# Editing a minibinder against a flavin reductase-like domain protein

The target is a flavin reductase-like domain protein from Microbacteriaceae.

Target sequence: MDAAHVRIDPAILYFGTPVALLSTVGVDGRVNLAPMSSLFLLGSTAVLGMGSRSQTAANLRDTGEVVINLPSADQVDAVDRLALTTGRDPVPADKAAVGYRHVADRFAHAGLTPHASETVAPPRALECPVALEGRVIEAHPLEEGGAATYEVRVTRVHVHRAVLGSGRTGSTPTAGAR

Starting binder sequence: MESLLDALGGSVIFMVMYKNKEVLIYAKIEDGKLKILGYSKDGKTYPYNESDFKSVNFEIKDEKSLNFKLNVEFKD

Predicted starting complex, target first:
């Protein structure tokens, strides 16, 4: 293989990364659920990147609360059903142009069951093996009003009992379940 | 529970870009190795078939934080 580089101007800079489903709640009480992949975890902090015009971003700015649901391969249909949908009503023009449609009950649309969280208002997705409750501690604009990152302190970590020890249930003291 | 990957049963859904379209790849990660289980492309789900792929490039940046990178090319 030739080791020489060729300069290009790509339309998007992106690697394939793991998907999470973000639960948020608006000031109107409406629950939102959205897939995203611009996320990394560092210690007890998650960093989320997203466009500022999304319903998720609006909810994060207004409430500072989120649940980061981590799906396994068993939830691919749920993730797929949320594709090209938005909790924004009306749908932003740029999203409408690429085929996004508004769906109000996003948990039902995904076939996922909301379950109450302990420290934040947004529900957990019961079927996702992992749910991280968190609160926004900082927001960093990437450009004037176009996109931002959000630093989220994880306040609770929930896992399915069935996934502990490769599907075995071991008795542990209640204080050891984190 | 030793890690988030263990809590996920070793499986992850990746969002990748192919010809400017989002494709979902669902896979297992065991002992640092990727095993693709299937993919969702153009609104349709397919089981894994090695002959569908021209290349698969997988990298673990940090397993504890689920920092993985995946790029694929499909055979046309």
């Amino acid at each position: 293989m030739d080791a020489a580089h060729v300069r290009i101007d790509p339309a998007i800079l992106y690697f394939g990364t793991p998907v999470a489903l973000l639960s948020t709640v608006g000031v109107d009480g409406r629950v939102n659920l959205a897939p995203m992949s611009s996320l990394f975890l560092l210690g007890s902090t998650a960093v989320l990147g997203m466009g500022s015009r999304s319903q998720t971003a609006a909810n994060l700015r207004d409430t500072g609360e989120v649940v980061i649901n981590l799906p396994s391969a068993d939830q691919v249909d749920a993730v797929d059903r949320l594709a090209l949908t938005t909790g924004r009503d009306p749908v932003p023009a740029d999203k409408a142009a690429v085929g996004y449609r508004h769906v109000a009950d996003r948990f039902a649309h995904a076939g996922l069951t909301p379950h109450a969280s302990e420290t934040v208002a947004p529900p957990r997705a019961l079927e996702c093996p992992v749910a991280l409750e968190g609160r926004v501690i900082e927001a960093h604009p990437l450009e004037e009003g176009g996109a931002a990152t959000y630093e989220v302190r994880v306040t609770r970590v929930h896992v399915h009992r069935a996934v502990l020890g490769s599907g075995r249930t071991g008795s542990t003291p209640t204080a050891g379940a984190r | 529970m030793e890690s988030l990957l263990d809590a996920l049963g070793g499986s992850v859904i990746f969002m990748v870009m192919y010809k400017n379209k989002e494709v979902l790849i669902y896979a297992k990660i065991e002992d640092g190795k990727l095993k693709i289980l299937g993919y969702s492309k153009d609104g349709k789900t397919y089981p894994y078939n090695e002959s569908d792929f021209k290349s698969v490039n997988f990298e673990i940046k940090d397993e504890k934080s689920l920092n993985f990178k995946l790029n694929v090319e499909f055979k046309d």

Every structure here is a computed model and every binding outcome is inferred from such models; nothing was measured.

## 1. S11K/M15K/L66F

This variant puts lysines at binder positions 11 and 15, both on the first strand, and phenylalanine at loop position 66. Predicted binding stays about level with the starting design, so the parent sequence is unchanged.

The contacts do shift. S11 hydrogen-bonds through its side chain to the backbone of the target's A73; K11 pairs with A73 backbone to backbone and forms a salt bridge with the target's D74, as opposite charges should allow. K15 keeps the backbone bonds to the target's Y14 and T17, but trades M15's packing on V19 for packing on Y14 and S37. F66 sits firmly on the target's P18 and L70, where L66 makes only fleeting contact. Why these gains don't add up to a better prediction is not clear from the contacts.

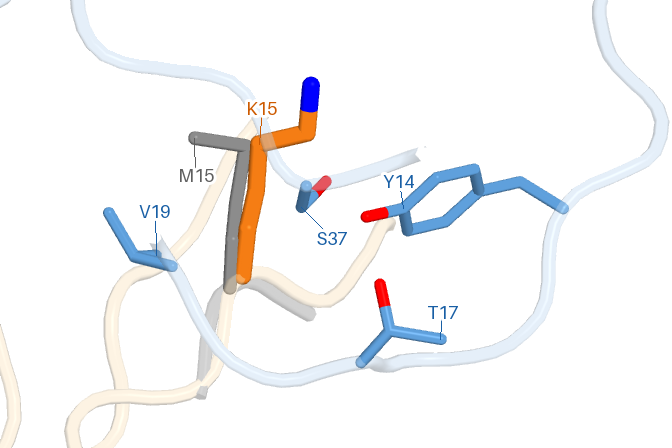
Close-up of M15K, with the old side chain in gray, the new one in orange and the target's Y14, T17, V19 and S37 in blue. In every panel, a dashed line is a polar contact in that particular model; the text counts only contacts that most of the models share.

## 2. F14S/S65F/F68L

Here the binder's F14, on the first strand, becomes serine, S65 in a loop becomes phenylalanine, and F68 on the last strand becomes leucine. By the model, this variant is far less likely to bind, and the parent sequence stays.

In the parent, F14 packs on the target's T17 and P18, S65 rests on the target's L41, and F68 brushes G16, T17 and P18. With all three edits, the model no longer settles on a way to dock the binder, so there are no new contacts to read. A likely contributor is F14S, which swaps a large aromatic ring for a small polar group beside a proline, though the other two edits could share the blame.

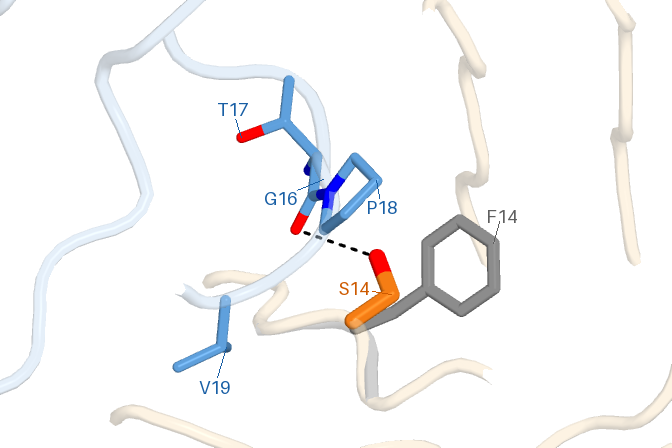
Close-up of F14S with the target's G16, T17, P18 and V19.

## 3. S11V/M17I/K69L

This variant places greasy side chains at three strand positions of the binder: valine at 11, isoleucine at 17 and leucine at 69. Predicted affinity barely moves, and nothing is carried forward.

V11 loses the serine's side-chain hydrogen bond to the target's A73, but packs on A73 and gains a backbone bond to S72. I17 packs on the target's Y14 just as M17 does. L69 keeps the lysine's contact with the target's F15 and gives up the one with T17. Losses and gains look roughly balanced, which fits the level result.

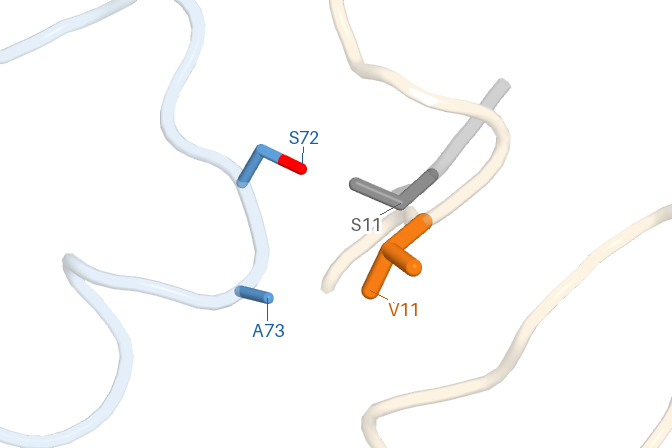
Close-up of S11V with the target's S72 and A73.

## 4. M15K/K61I/L66F

Two edits from the first variant, M15K and L66F, return here with K61I on the binder's fifth strand. This combination is predicted to boost binding, and all three edits enter the parent sequence.

K15 again holds its backbone bonds to the target's Y14 and T17 while its side chain lies along Y14 and S37. F66 again packs on the target's P18 and L70, probably because its larger aromatic side chain covers more greasy surface than leucine. Position 61 has no steady target contact before or after, so any benefit from K61I would have to be indirect. The binder's L4 also gains packing on the target's L70 and L132. The trio can't be divided into individual contributions.

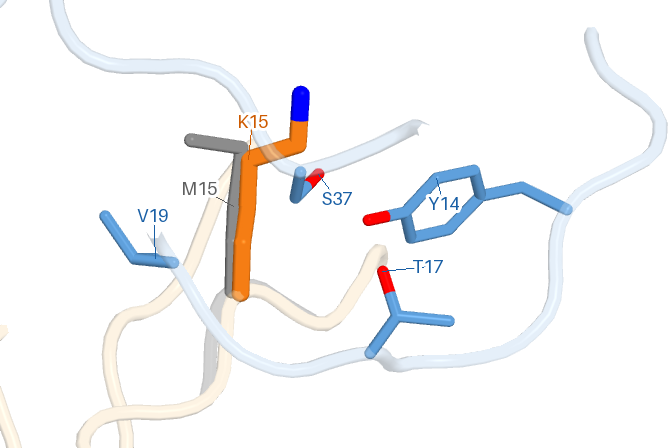
Close-up of M15K with the target's Y14, T17, V19 and S37.

## 5. F14N/N20I/F66V

Asparagine replaces the binder's F14, isoleucine replaces N20 in a nearby loop, and valine replaces the newly adopted F66. Predicted affinity falls steeply, and the parent sequence stays.

F14 and F66 both pack on the target's P18, with F14 also touching T17 and F66 reaching L70. N20 only grazes the target's A11 and I12. The variant has no well-defined docked arrangement. Two aromatic rings are lost from around P18 at once, which may be what unsettles it: asparagine is polar, and valine is much smaller than phenylalanine. The effect of N20I can't be separated.

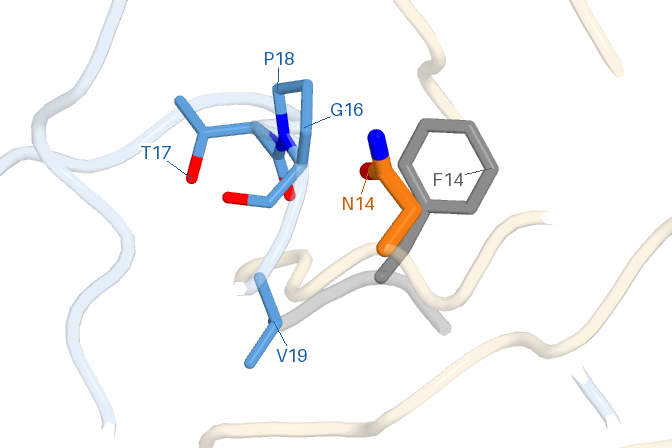
Close-up of F14N with the target's G16, T17, P18 and V19.

## 6. V12P/L24M/F66M

The edits are proline for V12 on the binder's first strand, methionine for L24 on its second, and methionine for F66 in the loop. The model expects much weaker binding, so all three are dropped.

V12 packs on the target's P18; P12 touches P18 and P71 only in passing. M24 still packs on the target's V79 but loses D80, and M66 still packs on P18 but loses L70. Nearby, S11 lets go of both S72 and A73. Proline lacks the backbone N–H that other residues offer in a strand, so V12P may disturb its neighbors, although the variant doesn't test that edit alone.

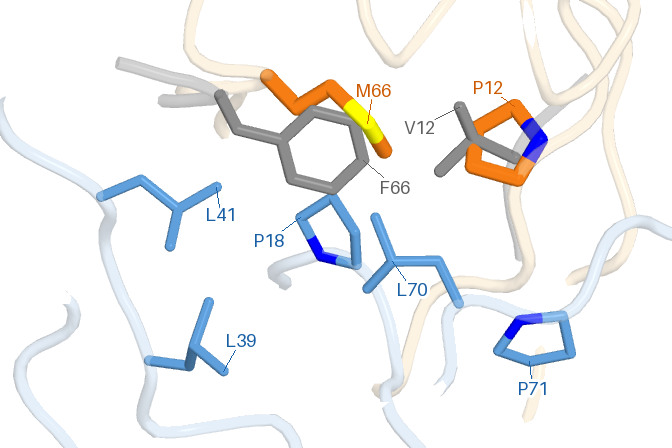
Close-up of F66M and V12P with the target's P18, L39, L41, L70 and P71.

## 7. S11Y/K15N/L24K

Tyrosine goes in at binder position 11, asparagine at 15 and lysine at 24. This variant is far less likely to bind, by the model, and the parent sequence is kept.

In the parent, S11 hydrogen-bonds to the backbone of the target's A73, K15 lies along Y14 and S37, and L24 packs on V79 and D80. None of these contacts can be followed into the variant, whose docking the model leaves unresolved. L24K places a charge where a greasy side chain meets the target's V79, a plausible cost even with the acidic D80 close by. Position 11 or 15 could matter as much.

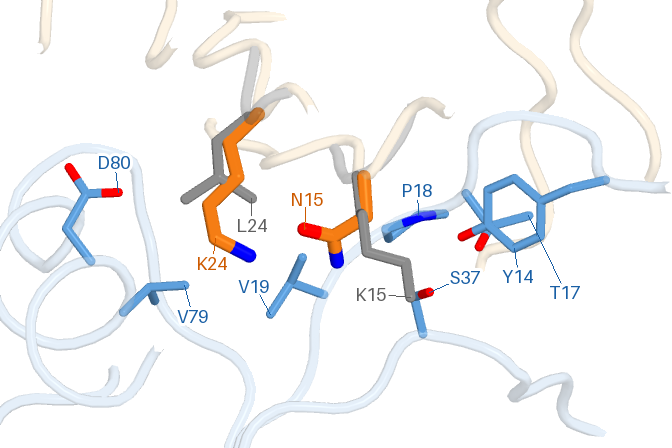
Close-up of K15N and L24K, with the variant laid onto the earlier design's pose, and the target's Y14, T17, P18, V19, S37, V79 and D80.

## 8. S11L/V16H/S65I

This variant changes the binder's S11 to leucine and V16 to histidine, both on the first strand, and loop residue S65 to isoleucine. Binding is predicted to diminish severely; no edit is retained.

The parent's S11 bonds to the backbone of the target's A73, V16 packs on the target's G16, and S65 bonds to L41 through both its backbone and its side chain. The model finds no dependable placement for the variant. Isoleucine has no side-chain group that can hydrogen-bond, so S65I should cost the side-chain link to L41, but the three edits can't be told apart.

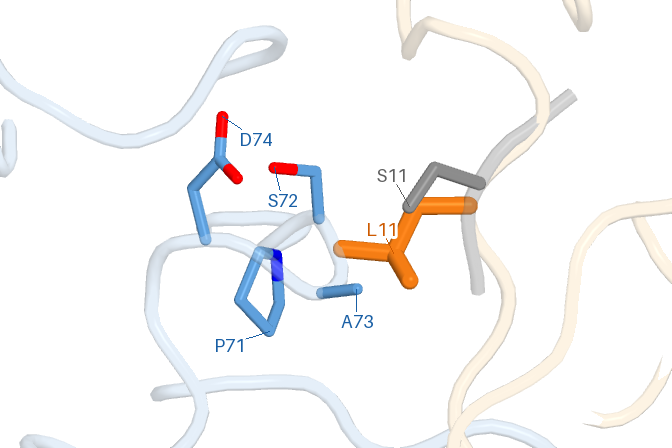
Close-up of S11L, with the variant laid onto the earlier design's pose, and the target's P71, S72, A73 and D74.

## 9. S65N

A single edit puts asparagine in place of the binder's loop residue S65. Predicted binding is essentially unchanged, and serine remains in the parent sequence.

N65 gives up both hydrogen bonds to the target's L41. In return it packs on L41 and L42 and bonds through its side chain to the backbone of the target's G43. Asparagine, like serine, is polar and can hydrogen-bond, which probably explains why the swap is tolerated. Away from the edit, the binder's Y26 exchanges a hydrogen bond to the target's D80 for packing on A73.

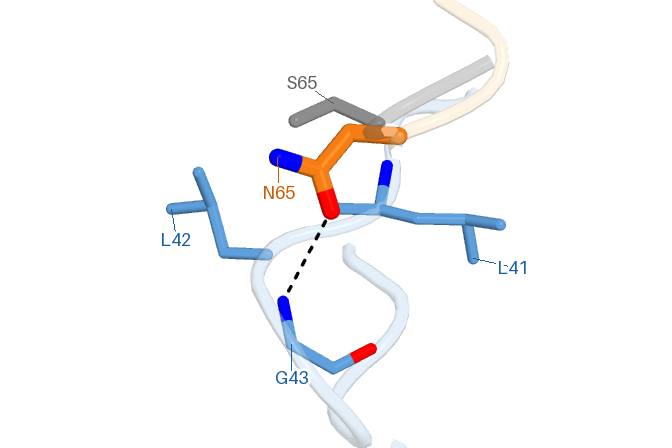
Close-up of S65N with the target's L41, L42 and G43.

## 10. L8M/S11K/K69Q

Methionine replaces L8 on the binder's helix, lysine returns at position 11, and glutamine replaces K69 on the last strand. Predicted affinity rises, and all three edits join the parent sequence.

M8 keeps L8's packing on the target's L70, P129 and V130 and extends to P71 and S72. K11 packs on the target's A73 and forms a salt bridge with D74; a positive charge is a natural partner for that acidic residue. Q69 still packs on the target's F15 but no longer on T17. S11K brought no gain in its earlier combination, so the credit here belongs to the group.

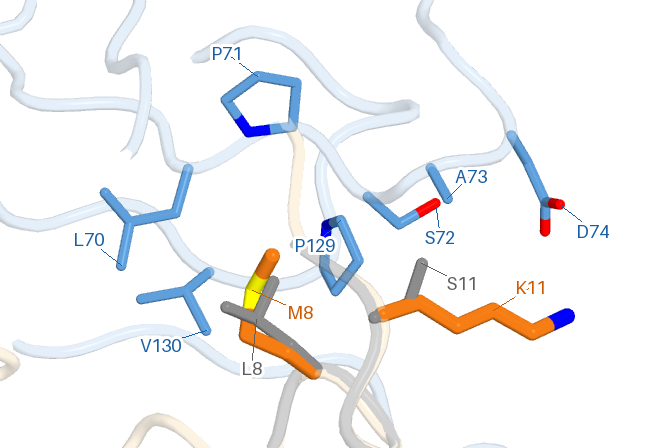
Close-up of L8M and S11K with the target's L70, P71, S72, A73, D74, P129 and V130.

## 11. Y26Q

One edit turns the binder's Y26, on the second strand, into glutamine. The variant is more likely to bind, by the model, and Q26 is carried forward.

Y26 packs on the target's A73 and V76. Q26 keeps both contacts and adds a hydrogen bond from its side chain to the backbone of A73. Since this is the only change, the predicted gain belongs to it. The added bond is the likeliest reason: glutamine's amide can hydrogen-bond while the rest of its side chain still covers the small greasy surface.

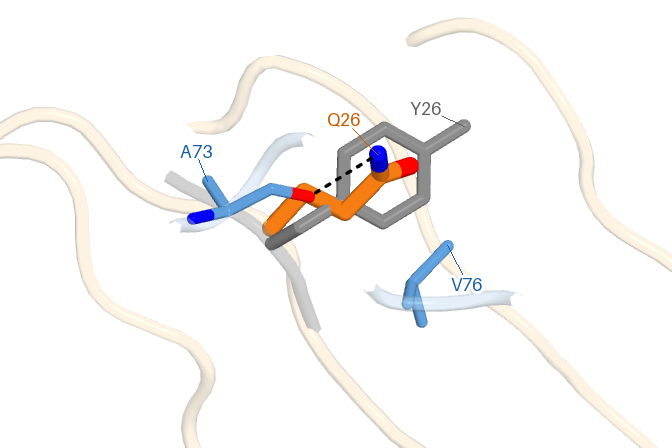
Close-up of Y26Q with the target's A73 and V76.

## 12. L4V

The edit shortens the binder's L4, on the helix, to valine. Predicted binding holds about steady, and leucine stays in the parent sequence.

L4 packs on the target's L41 and L132; V4 packs on L41 and V130. The binder's V12 loses its packing on the target's P18 in this model. Both side chains at position 4 are greasy, and the smaller one still finds greasy partners, which may be why the swap makes so little difference.

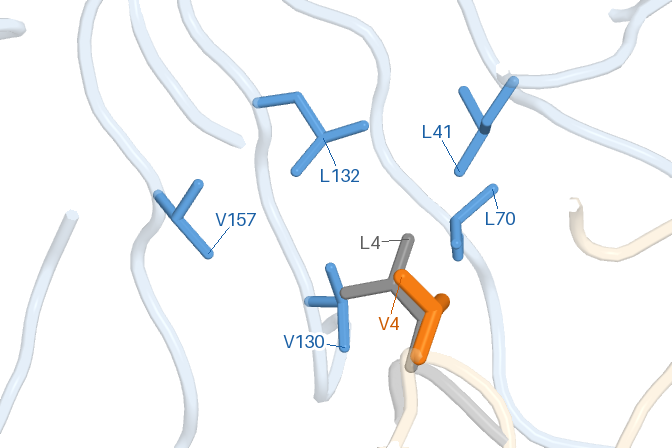
Close-up of L4V with the target's L41, L70, V130, L132 and V157.

## 13. V16Y/L24F/L70A

Tyrosine replaces the binder's V16, phenylalanine replaces L24, and alanine replaces L70 on the last strand. The model predicts a drastic loss of binding, and the parent sequence stands.

V16 packs on the target's G16, while Y16 finds no lasting contact. F24 actually reaches further than L24, adding D80 and A83 to V76 and V79. A70 keeps the backbone pairing with G16. Meanwhile, K15 loses its backbone pairing with the target's T17 and its packing on Y14. Tyrosine's bulk at position 16 may be what disturbs its neighbor, but with three edits together the contacts can't single it out.

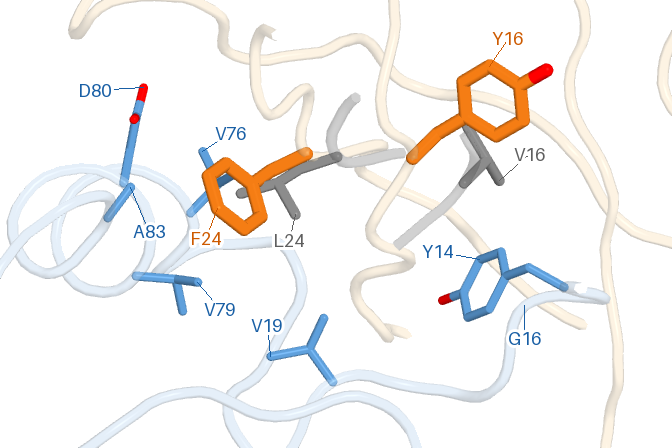
Close-up of L24F and V16Y with the target's Y14, G16, V19, V76, V79, D80 and A83.

## 14. V12L/Q26F/F68H

This variant places leucine at binder position 12, phenylalanine at 26 and histidine at 68. Predicted affinity drops by a wide margin, and none of the edits is kept.

L12 only skims the target's P18, P71 and A73, where V12 packs on P18. F26 still covers the target's A73 and V76 but loses Q26's hydrogen bond to A73, since its side chain has nothing to bond with. H68 still packs on P18. The lost bond at 26 is a reasonable partial explanation; how much each edit costs remains open.

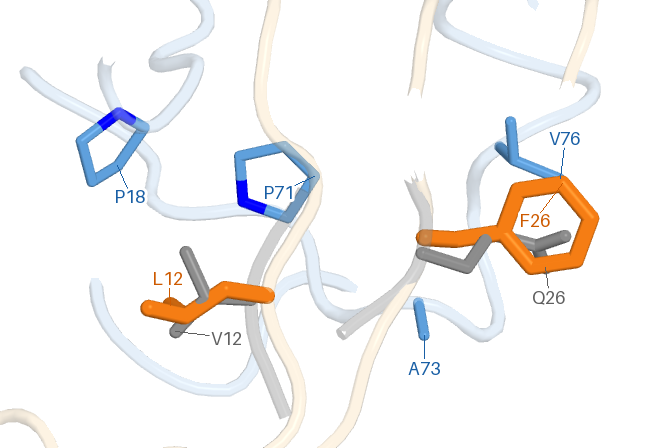
Close-up of Q26F and V12L with the target's P18, P71, A73 and V76.

## 15. F14Y/K15A/F68G

Tyrosine replaces the binder's F14, alanine replaces K15, and glycine replaces F68. Binding is predicted to weaken, plainly though not drastically, and the parent sequence is retained.

Y14 packs on the target's T17 and P18 just as F14 does. A15 keeps the backbone bonds to the target's Y14 and T17 but loses the packing on Y14 and S37 and the side-chain hydrogen bond to S37. G68 merely grazes P18. Alanine and glycine are too small to replace what they remove, which probably outweighs new contacts from the binder's N67 and N71.

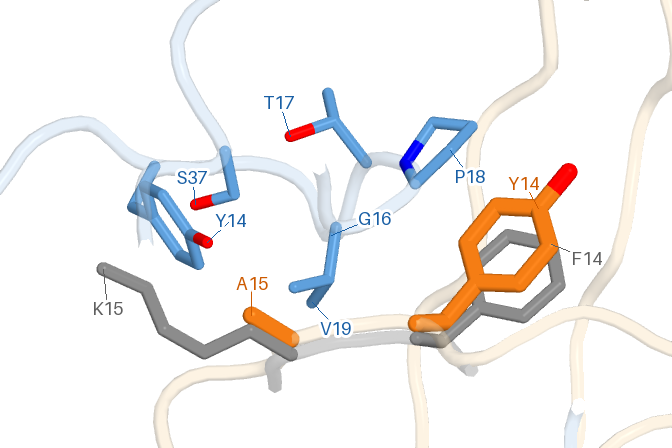
Close-up of K15A and F14Y with the target's Y14, G16, T17, P18, V19 and S37.

## 16. I13T/F14H/L37I

Threonine replaces I13 and histidine replaces F14 on the binder's first strand, with isoleucine for L37 on the third. By the model, the variant is far less likely to bind, and the parent sequence holds.

I13 packs on the target's V19, P71, S72, A73 and V76. T13 keeps only V19 among these packing contacts, though it gains hydrogen bonds to P71 and S72. H14 stays on T17 and P18 and adds G16. Position 37 just brushes A73 either way. Threonine is smaller and more polar than isoleucine, a poor trade among mostly greasy neighbors, and this may outweigh the new bonds.

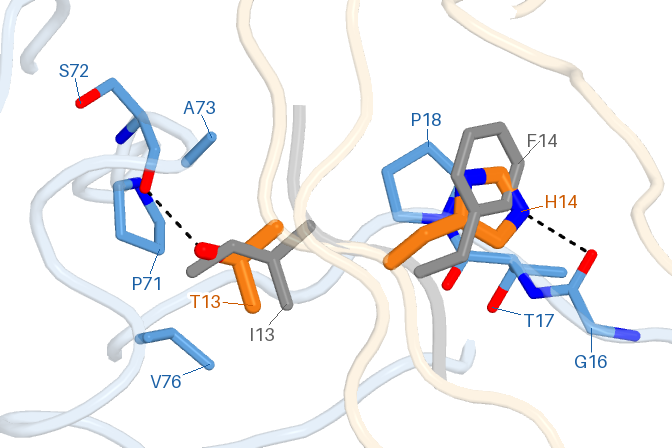
Close-up of I13T and F14H with the target's G16, T17, P18, P71, S72, A73 and V76.

## 17. G43S/S65F/F66H

Three loop edits in the binder come together: serine for G43, phenylalanine for S65 and histidine for F66. Predicted affinity falls clearly, and the parent sequence is unchanged.

S43 touches the target as lightly as G43 does, moving from D80 to L84. F65 packs on the target's L41 and G43 but loses both of S65's hydrogen bonds to L41. H66 keeps P18 and L70 but loses L41. Phenylalanine's side chain can't replace the serine's hydrogen bond, a likely part of the cost, with H66 possibly adding to it.

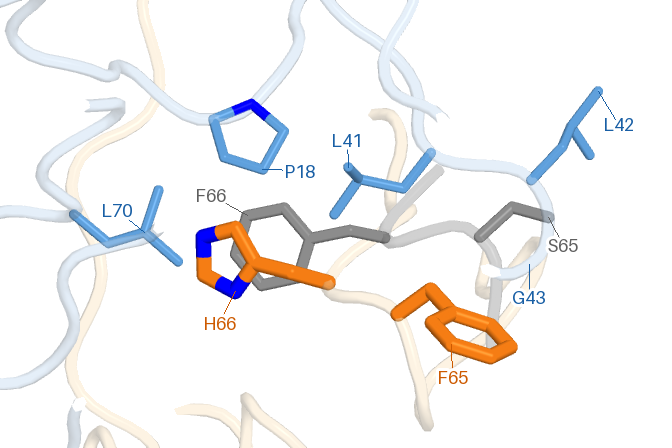
Close-up of F66H and S65F with the target's P18, L41, L42, G43 and L70.

## The best design

The best design is the parent sequence as it stands after Y26Q. It carries L8M, S11K, M15K, Y26Q, K61I, L66F and K69Q, and is predicted to bind far better than the starting design.

Best binder sequence: MESLLDAMGGKVIFKVMYKNKEVLIQAKIEDGKLKILGYSKDGKTYPYNESDFKSVNFEIIDEKSFNFQLNVEFKD

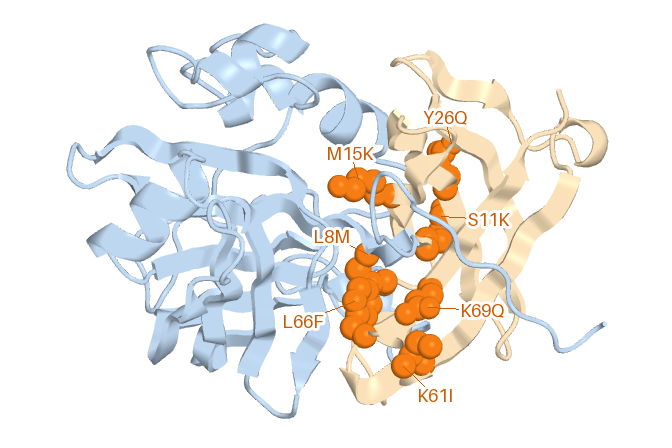
The whole final complex, with the target in pale blue, the binder in pale orange and the side chains that differ from the start as orange spheres.

## What this target wants from a binder

The predictions favor a first strand that pairs with the target's Y14, T17 and V19 while keeping its greasy side chains at 12, 13, 14 and 16. Isoleucine at 13 and phenylalanine at 14 are the safest choices: every variant replacing either does worse, though always alongside other edits. The same caution applies to valine at 12 and 16, where proline, leucine, histidine and tyrosine all appear in losing groups.

Around the target's P18, phenylalanine is favored at 66 and 68. Leucine at 24 suits V76 and V79; methionine, lysine and phenylalanine there all come in losing groups. On the helix, position 4 accepts leucine or valine, and methionine at 8 belongs to a winning group.

Polar chemistry pays at particular spots. Glutamine at 26, bonding to A73's backbone, has the clearest support because it was tested alone. Lysine at 11 can reach D74, and lysine at 15 can reach S37, but both arrived with other edits. At 65, serine and asparagine perform alike, while isoleucine and phenylalanine appear only in losing groups.

What to avoid, on these predictions, is shrinking or polarizing the greasy contacts around P18, putting side chains that can't hydrogen-bond at 26 or 65, and assuming that more contact means better binding: phenylalanine at 24 touches more of the target, yet its variant fares far worse.